# Fitting an antibody to a tetratricopeptide repeat protein

A surface that mixes greasy and charged side chains makes conflicting demands. A binder gains by shielding the greasy ones from water, but pays for every charge it buries without a partner. The site on our target, a tetratricopeptide repeat protein from Enterobacteriaceae, poses this problem: its helices and loops carry tyrosine, leucine and valine alongside several acids and an arginine.

Target sequence: MTSLKTSIKTITYLSDIGCLEIQGASLDYQAAFEWFTKAAECNDATAWYNLAIMYHYGEGRPVDLRQALDLYRKVQSSGTRDVSQEIRETEDLL

Starting antibody Fv: VH: EVQLQQSGAELVKPGASVKLSCTSSGFTFSLQVFQWVKQRPEEGLEWIGRILSHNGKTKYDPKFQGKATITVDTSSNTAYLQLNSLTSEDTALYYCTRPPLPIRGKVDYWGQGTLVTVSA VL: DIQMTQSPASLSASVGETVTITCRASGNIDDYLSWFQQKQGKSPQLLVYSASNLADGVPSRFSGSGSGTQYSLKINSLQPEDFGTYYCQHNYNKLGTFGGGTKLEIK

The predicted pose of the binder on its target:
Amino acid sequence: MTSLKTSIKTITYLSDIGCLEIQGASLDYQAAFEWFTKAAECNDATAWYNLAIMYHYGEGRPVDLRQALDLYRKVQSSGTRDVSQEIRETEDLL
Amino acid sequence: EVQLQQSGAELVKPGASVKLSCTSSGFTFSLQVFQWVKQRPEEGLEWIGRILSHNGKTKYDPKFQGKATITVDTSSNTAYLQLNSLTSEDTALYYCTRPPLPIRGKVDYWGQGTLVTVSA
Amino acid sequence: DIQMTQSPASLSASVGETVTITCRASGNIDDYLSWFQQKQGKSPQLLVYSASNLADGVPSRFSGSGSGTQYSLKINSLQPEDFGTYYCQHNYNKLGTFGGGTKLEIK
Repeated sequence: MTSLKTSIKTITYLSDIGCLEIQGASLDYQAAFEWFTKAAECNDATAWYNLAIMYHYGEGRPVDLRQALDLYRKVQSSGTRDVSQEIRETEDLL
Repeated sequence: EVQLQQSGAELVKPGASVKLSCTSSGFTFSLQVFQWVKQRPEEGLEWIGRILSHNGKTKYDPKFQGKATITVDTSSNTAYLQLNSLTSEDTALYYCTRPPLPIRGKVDYWGQGTLVTVSA
Repeated sequence: DIQMTQSPASLSASVGETVTITCRASGNIDDYLSWFQQKQGKSPQLLVYSASNLADGVPSRFSGSGSGTQYSLKINSLQPEDFGTYYCQHNYNKLGTFGGGTKLEIK
């Protein structure tokens, strides 16, 4: 099942981006996906990155490597974060 | 705690088939990549192939085309290796392994190995 | 298909020495190269992935380098626990071919 450490990191990240308010520690990948989706509507490239990770690994959503790759490429084009390794890892599994 | 638990040793006759299993536990995400590796006694490692759990896509070393079939059951997080038309050259220790997925961890995982002995 | 040539096949060294093991690919593998250690009677363990990235828990005396078709694993200041067999593996084009291995023995 979901690792406590992984879920805590996800919740902490959502709190840090300022687009969502989070109270306490809640272990729910589906809720995290919904929160990142809302944050992405704020044009936050970090939200795009985390959605890409969730599609890549199947966290809160079924795995979708093409969607993950599309989102990673948006992040790379934004210049906010170098995701060349994420792109490489995703392409290796396509 | 991540673990790969493999099925027990097999003693089989030439010409038979065998199906080995590898069950994954302790992962927090559904993306799983299972690989199978052969090691004959006192010899090196040979990569057999891999399977992606979410779509069942496989890739094999050409040497194992027709010899090996890798499958996965996502509901039980179990990968399988079927070996056909067994000969003495198939007597080996068979490992299942999961490669690192560096975004979520920079460690690989190996099962304990399953010994297959092909003997008359 | 891309073949891996690992050298030397065996190596004898003393504790405290520095050793280098090499792998050559028959074609460009674009840093899709891993290194593994296998101790007698144990499962292999990852040391290095993507040519130069150290796996978690691996001592810093291990380092990987190289690019294109030529790759090396360097072990600085050998310790008693470093003796065993080392393998490279390419992961290019979704394959996973191993090199022939290098048996590292105490001198």

All structures and outcomes here are computed, and none has been checked by experiment. Numbering runs sequentially along each chain. Binder residues are marked VH or VL, and unmarked residues belong to the target. Each round mutates the current lead, the best design so far, and is compared with it.

## The VH loops around Tyr57

Round 1 combines VH S30K and VH L101K. Once they are made, the predicted interaction with the target is severely undermined. In the starting design, VH Ser30 hydrogen-bonds to the backbones of Tyr57 and Gly58, while VH Leu101 lies against Tyr57 and bonds to it through its own backbone. The variant cannot be placed reliably. Crowding charged lysines around an aromatic ring may be costly, but neither mutation can be blamed individually.

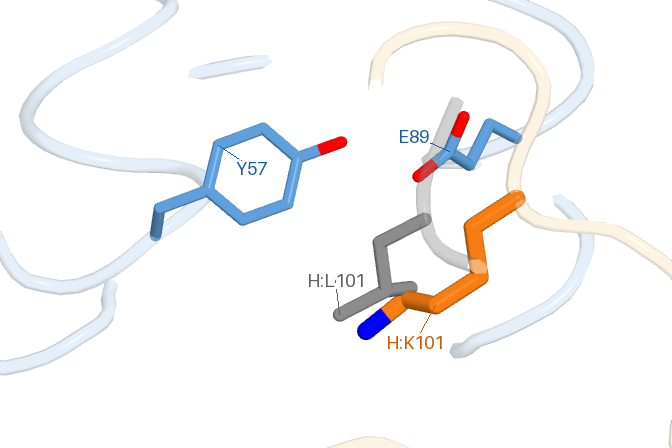
VH L101K near Tyr57 and Glu89, with the old side chain in gray, the new one in orange and target residues in blue. Each close-up shows one of several predicted models, with close polar atoms joined by dashes; the discussion ignores those that don't recur across predictions.

In round 2, with VH L101G alone, the binder is predicted to hold the target less firmly. Its position again becomes uncertain. Glycine retains the backbone groups that could bond to Tyr57, but it has no side chain to cover the ring and may loosen CDR-H3. The starting design stays in the lead.

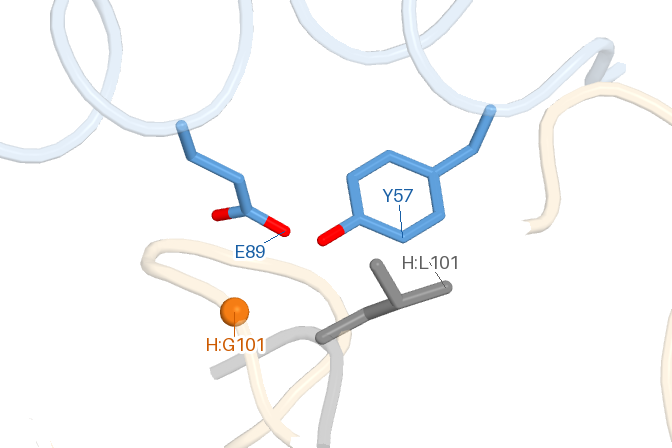
VH L101G near Tyr57 and Glu89, with the variant laid onto the earlier pose.

Round 3 pairs VH F29Y with VH S30G, and with these in place, binding would probably improve. VH Tyr29 keeps the phenylalanine's contact with Tyr57 but no longer touches Glu59. VH Gly30 preserves the backbone bond to Tyr57 and gives up the bond to Gly58. Elsewhere, VH Arg50 gains contact with Leu93, and VL Asp30 loses its salt bridge to Arg88. These exchanges do not clearly explain the gain, and the credit belongs to the pair. Both mutations enter the current lead.

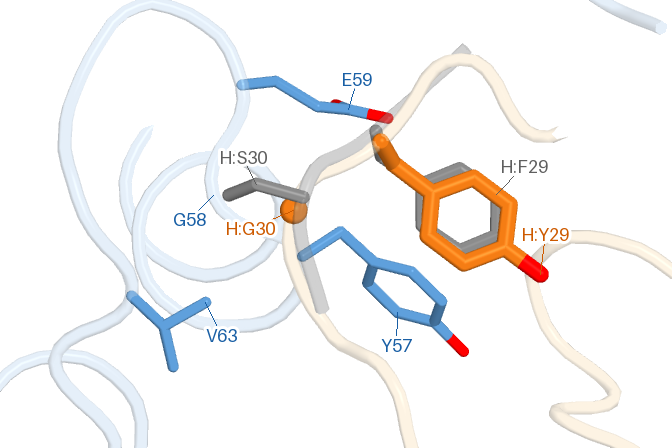
VH S30G and VH F29Y beside Tyr57, Gly58, Glu59 and Val63.

For VH T28H, in round 4, the binding outlook is likely neutral. The threonine only grazes the target's Tyr29, and the histidine finds no lasting partner. A position this peripheral seems to offer little to gain or lose, and the threonine stays.

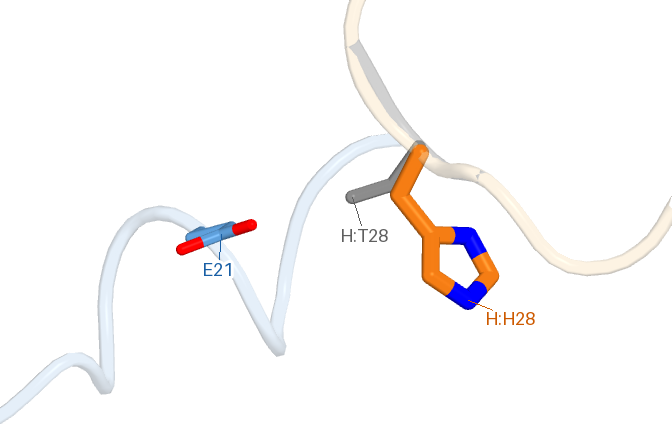
VH T28H near Glu21, with the old binder laid onto the new pose.

## The acidic borders of the site

Once VL K94G is made in round 5, the modelled interaction is greatly weakened. VL Lys94 rests against Asp92 and Leu94 at the target's C-terminal end and hydrogen-bonds to the Leu94 backbone. Glycine offers only a backbone bond to Asp92. The losses spread to the other chain: VH Arg50 loses its bond to the Asp92 backbone and its contact with Leu93, and VH Ile103 leaves Glu89. The long, positive lysine probably helps seat this acidic end against both chains, and it is retained.

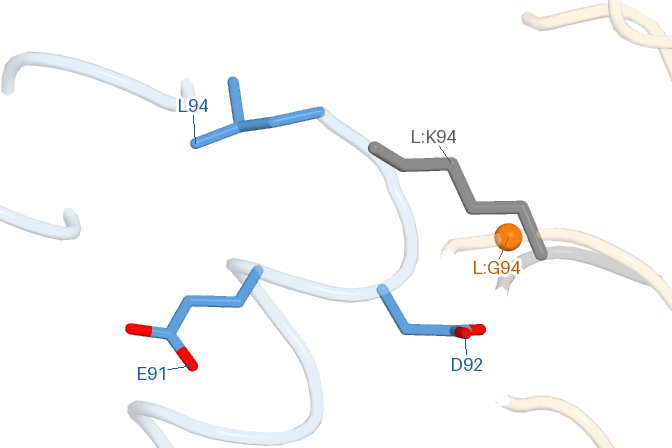
VL K94G beside Glu91, Asp92 and Leu94.

With VH R104H, in round 6, the binder is expected to hold the target far less firmly. VH Arg104 does double duty, lying against Tyr57 while forming a salt bridge with Glu59. The histidine variant has no dependable placement. Shorter and mostly uncharged at neutral pH, histidine probably cannot do both jobs, so the arginine stays.

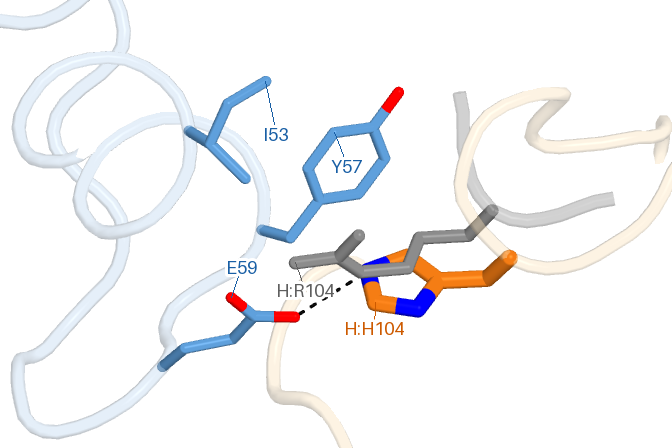
VH R104H among Ile53, Tyr57 and Glu59.

Round 7 makes VL Y32R, which would probably improve binding. The tyrosine simply leans on Arg88. The arginine keeps that contact and also reaches Asp92, forming a salt bridge, while VL Lys94 gains a bond to the Glu91 backbone. Although this places positive charges side by side, the nearby acids appear to more than compensate. VL Arg32 joins the current lead.

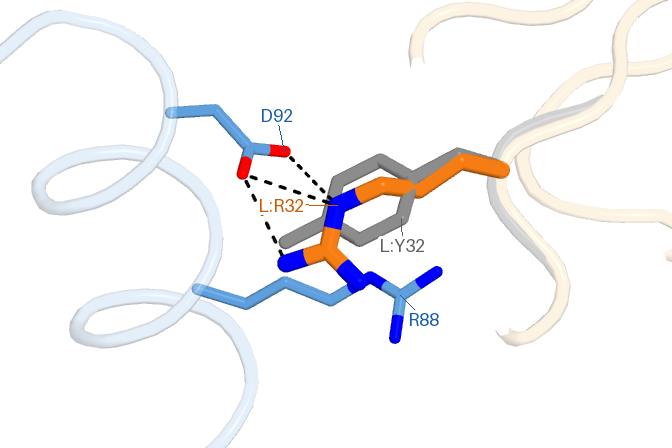
VL Y32R beside Arg88 and Asp92, with the old binder laid onto the new pose.

Round 8 reverses a charge with VH K57E, and the predicted binding outlook is about unchanged. The lysine has no consistent partner, and the glutamate merely brushes Leu93. VH Arg50 loses its contact with Leu93 and its bond to the Asp92 backbone, and VL Arg32 sits less snugly against Asp92, yet the outcome hardly moves. Not every lost contact signals a cost. The mutation is not carried forward.

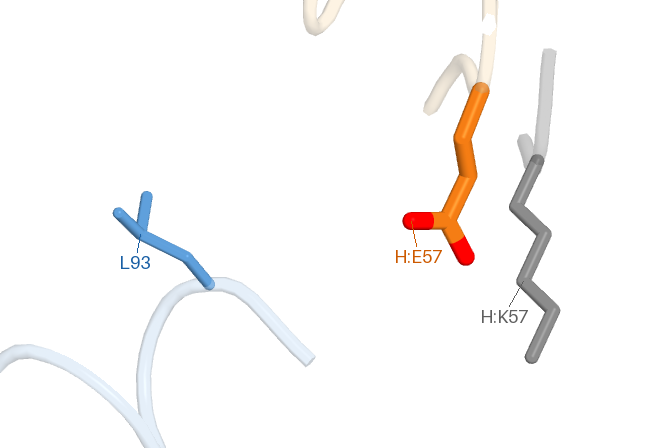
VH K57E near Leu93.

## The patch formed by Tyr57, Val63 and Leu93

Round 9 brings VH L31N and VH R104P together. Once they are made, the computed interaction is badly undermined. In the current lead, VH Leu31 spans Tyr57, Val63 and Leu93 and makes a backbone bond to Tyr57. VH Arg104 touches Tyr57 and pairs with Glu59 and, in this model, Glu21. No convincing complex emerges for the variant. Asparagine brings a polar group to a greasy patch, while proline removes a charge and constrains the loop. Either could be responsible, and neither is kept.

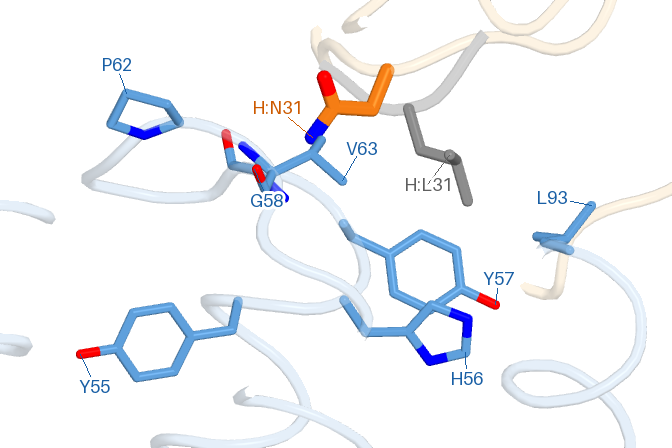
VH L31N near His56, Tyr57, Val63 and Leu93, with the variant laid onto the earlier pose.

With VH L31V, in round 10, the predicted hold on the target is less firm. Valine still touches Leu93 but loses Val63 and Tyr57, including the backbone bond. VH Leu101 picks up Leu93, while VH Arg50 loses that residue and its bond to the Asp92 backbone. Hydrophobicity alone seems insufficient: leucine's extra reach probably lets it span the patch, and it remains in place.

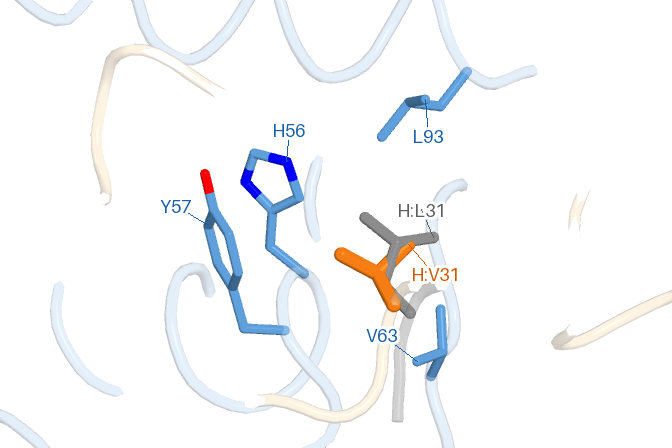
VH L31V among His56, Tyr57, Val63 and Leu93.

## CDR-L1 and Arg88

If VL D30Y is made, as in round 11, binding would probably be compromised. In the current lead, VL Asp30 bonds to Arg88 through its backbone and once again forms a salt bridge with it. Tyrosine only skims Arg88, and the contacts of VH Arg50 with Leu93 and of VL Lys94 with Glu91 disappear. A ring can stack against arginine, but here a complementary charge appears more useful. The aspartate stays.

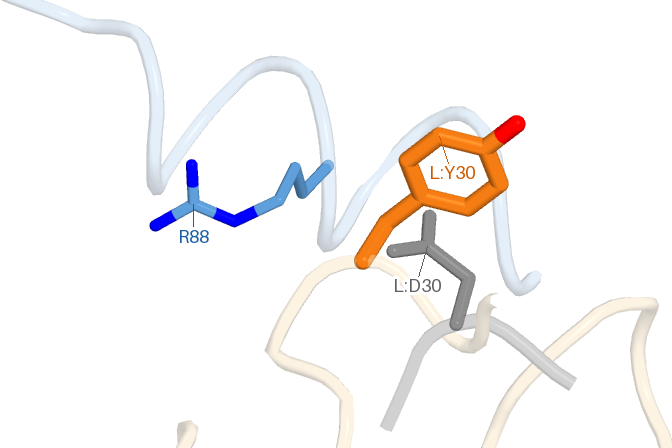
VL D30Y beside Arg88.

For round 12's VL R32L, the binding outlook is likely negative. Leucine keeps the contact with Arg88 and removes the clash of charges, but it loses Asp92, and VL Lys94 loses its bond to the Glu91 backbone. Tyrosine and leucine both touch only Arg88, which suggests that arginine's advantage lies in reaching the acid. The current lead is unchanged.

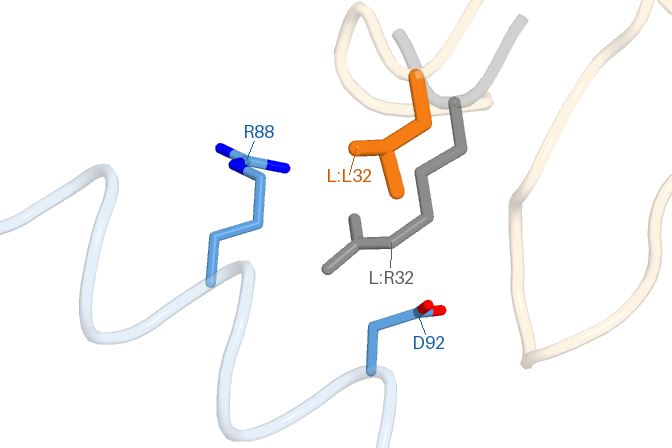
VL R32L beside Arg88 and Asp92.

## CDR-H2 and CDR-H3 across the site

Once round 13 introduces VH H54N, the predicted interaction is sharply weakened. The histidine ring covers Val63 and Leu65, whereas the smaller asparagine reaches only Val63. VH Leu31 also loses Leu93 and Tyr57, backbone bond included. The ring may therefore support CDR-H1 as well as make contacts of its own, and it is kept.

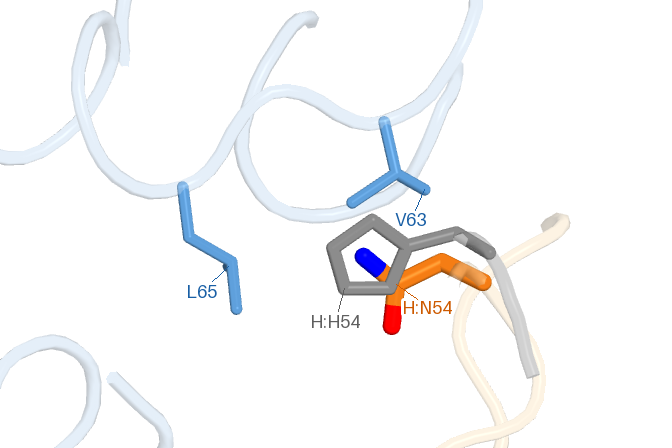
VH H54N beside Val63 and Leu65.

With VH R104G, in round 14, the binder is expected to grip the target much less firmly. Glycine has no side chain to meet Tyr57 or pair with Glu21 and Glu59, and the model finds no trustworthy arrangement. Together with the histidine result, this points to a need for both length and positive charge. Arginine remains.

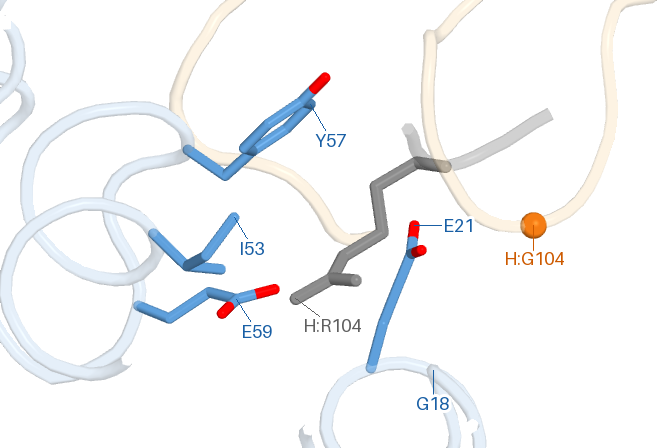
VH R104G near Glu21, Ile53, Tyr57 and Glu59, with the variant laid onto the earlier pose.

Round 15 makes VH P102H, with which binding would probably be improved. Proline merely rests against Glu89. Histidine touches Gln85 and hydrogen-bonds to Glu89 through its backbone. Proline lacks a backbone NH, so replacing it plausibly frees a donor for the acid, in which case some of the benefit need not be specific to histidine. This variant becomes the current lead.

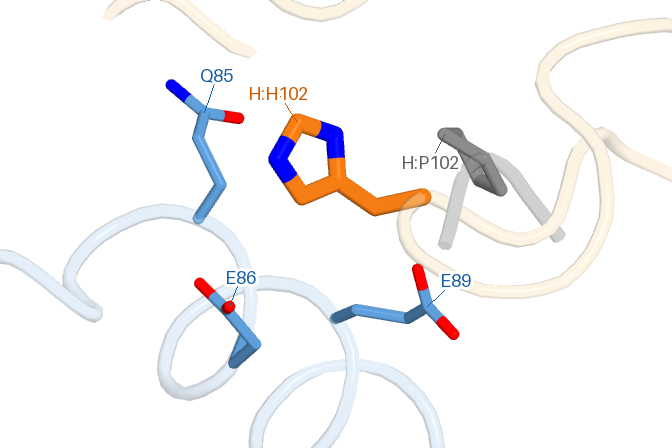
VH P102H beside Gln85, Glu86 and Glu89.

The binding outlook for VH L101V, in round 16, is likely negative. Valine touches Tyr57 just as leucine does, and the only visible loss is VH Arg50's contact with Leu93, so the contacts explain little. As with glycine, a smaller side chain may cover the ring less well. Leucine is retained.

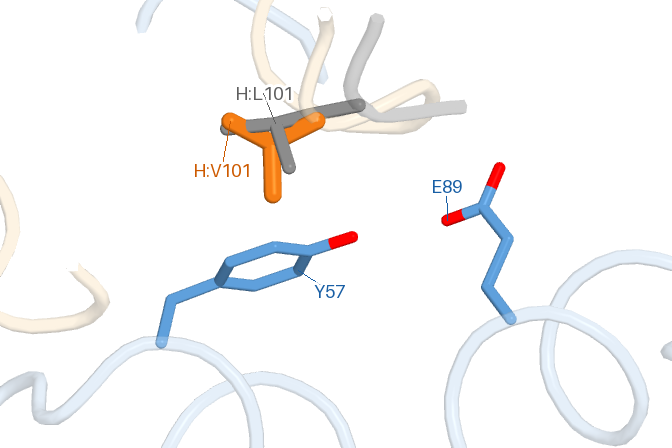
VH L101V near Tyr57 and Glu89.

Round 17 combines VH L31Y and VH L52Y, and once they are made, the modelled interaction is heavily undermined. Both leucines touch Leu93, with VH Leu31 also engaging Tyr57 and Val63. The variant has no well-defined position on the target. The bulky rings may overfill the space around Leu93, though their effects cannot be separated. Both leucines stay.

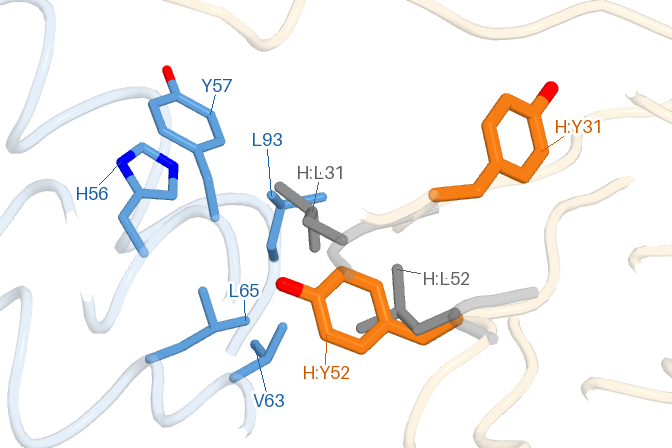
VH L31Y and VH L52Y near Tyr57, Val63, Leu65 and Leu93, with the variant laid onto the earlier pose.

With VH I103F and VL D30W, in round 18, the predicted hold on the target is far weaker. VH Ile103 nestles among Ile53, Tyr57 and Glu86, and VL Asp30 pairs with Arg88. The variant cannot be placed with any certainty. Phenylalanine may fit poorly and tryptophan cannot form the salt bridge, but their shares of the loss are unknown. Neither is adopted.

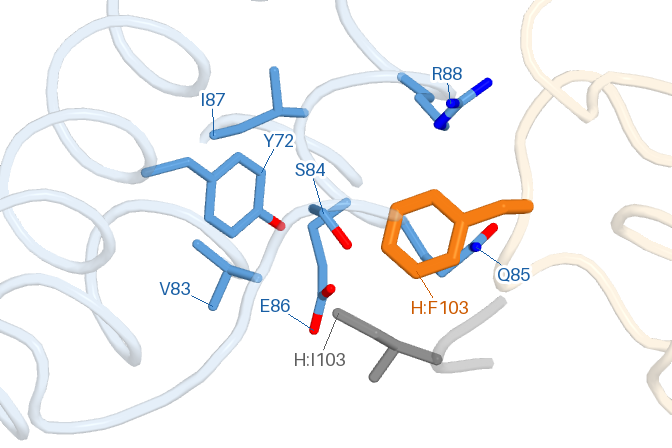
VH I103F near Tyr72, Gln85, Glu86 and Arg88, with the variant laid onto the earlier pose.

## The whole interface

The best design is the lead from round 15, carrying VH F29Y, VH S30G, VH P102H and VL Y32R. It is predicted to bind far better than the starting antibody, although its modelled interface is only moderately certain.

Final sequence: VH: EVQLQQSGAELVKPGASVKLSCTSSGFTYGLQVFQWVKQRPEEGLEWIGRILSHNGKTKYDPKFQGKATITVDTSSNTAYLQLNSLTSEDTALYYCTRPPLHIRGKVDYWGQGTLVTVSA VL: DIQMTQSPASLSASVGETVTITCRASGNIDDRLSWFQQKQGKSPQLLVYSASNLADGVPSRFSGSGSGTQYSLKINSLQPEDFGTYYCQHNYNKLGTFGGGTKLEIK

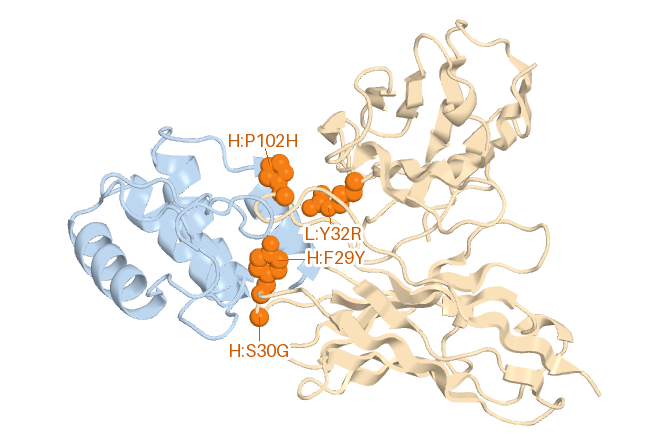
The final complex, with the target in pale blue, the binder in pale orange and the side chains that differ from the start as orange spheres.

The predictions favor a closely fitted, largely nonpolar center over Tyr57, Val63 and Leu93. Leucine suits VH positions 31 and 101, and the histidine ring at VH 54 extends the cover to Leu65. VH Tyr29 and VH Gly30, favored as a pair, also engage Tyr57. VH Leu52 and VH Ile103 complete the center, though neither is tested alone.

Around it, the models favor long, positive side chains facing the acids: VH Arg104 for Glu59, VL Arg32 for Glu91 and Asp92, and VL Lys94 for the C-terminal backbone. Arg88 is well served by the negative VL Asp30, and Glu89 by a backbone donor at VH 102.

On this evidence, avoid shortening the central side chains or stripping the charges that border them. Be wary, too, of adding lysines or bulky rings to the center, although those appear only in combined mutations. Changes at the peripheral VH positions 28 and 57 are predicted to make little difference.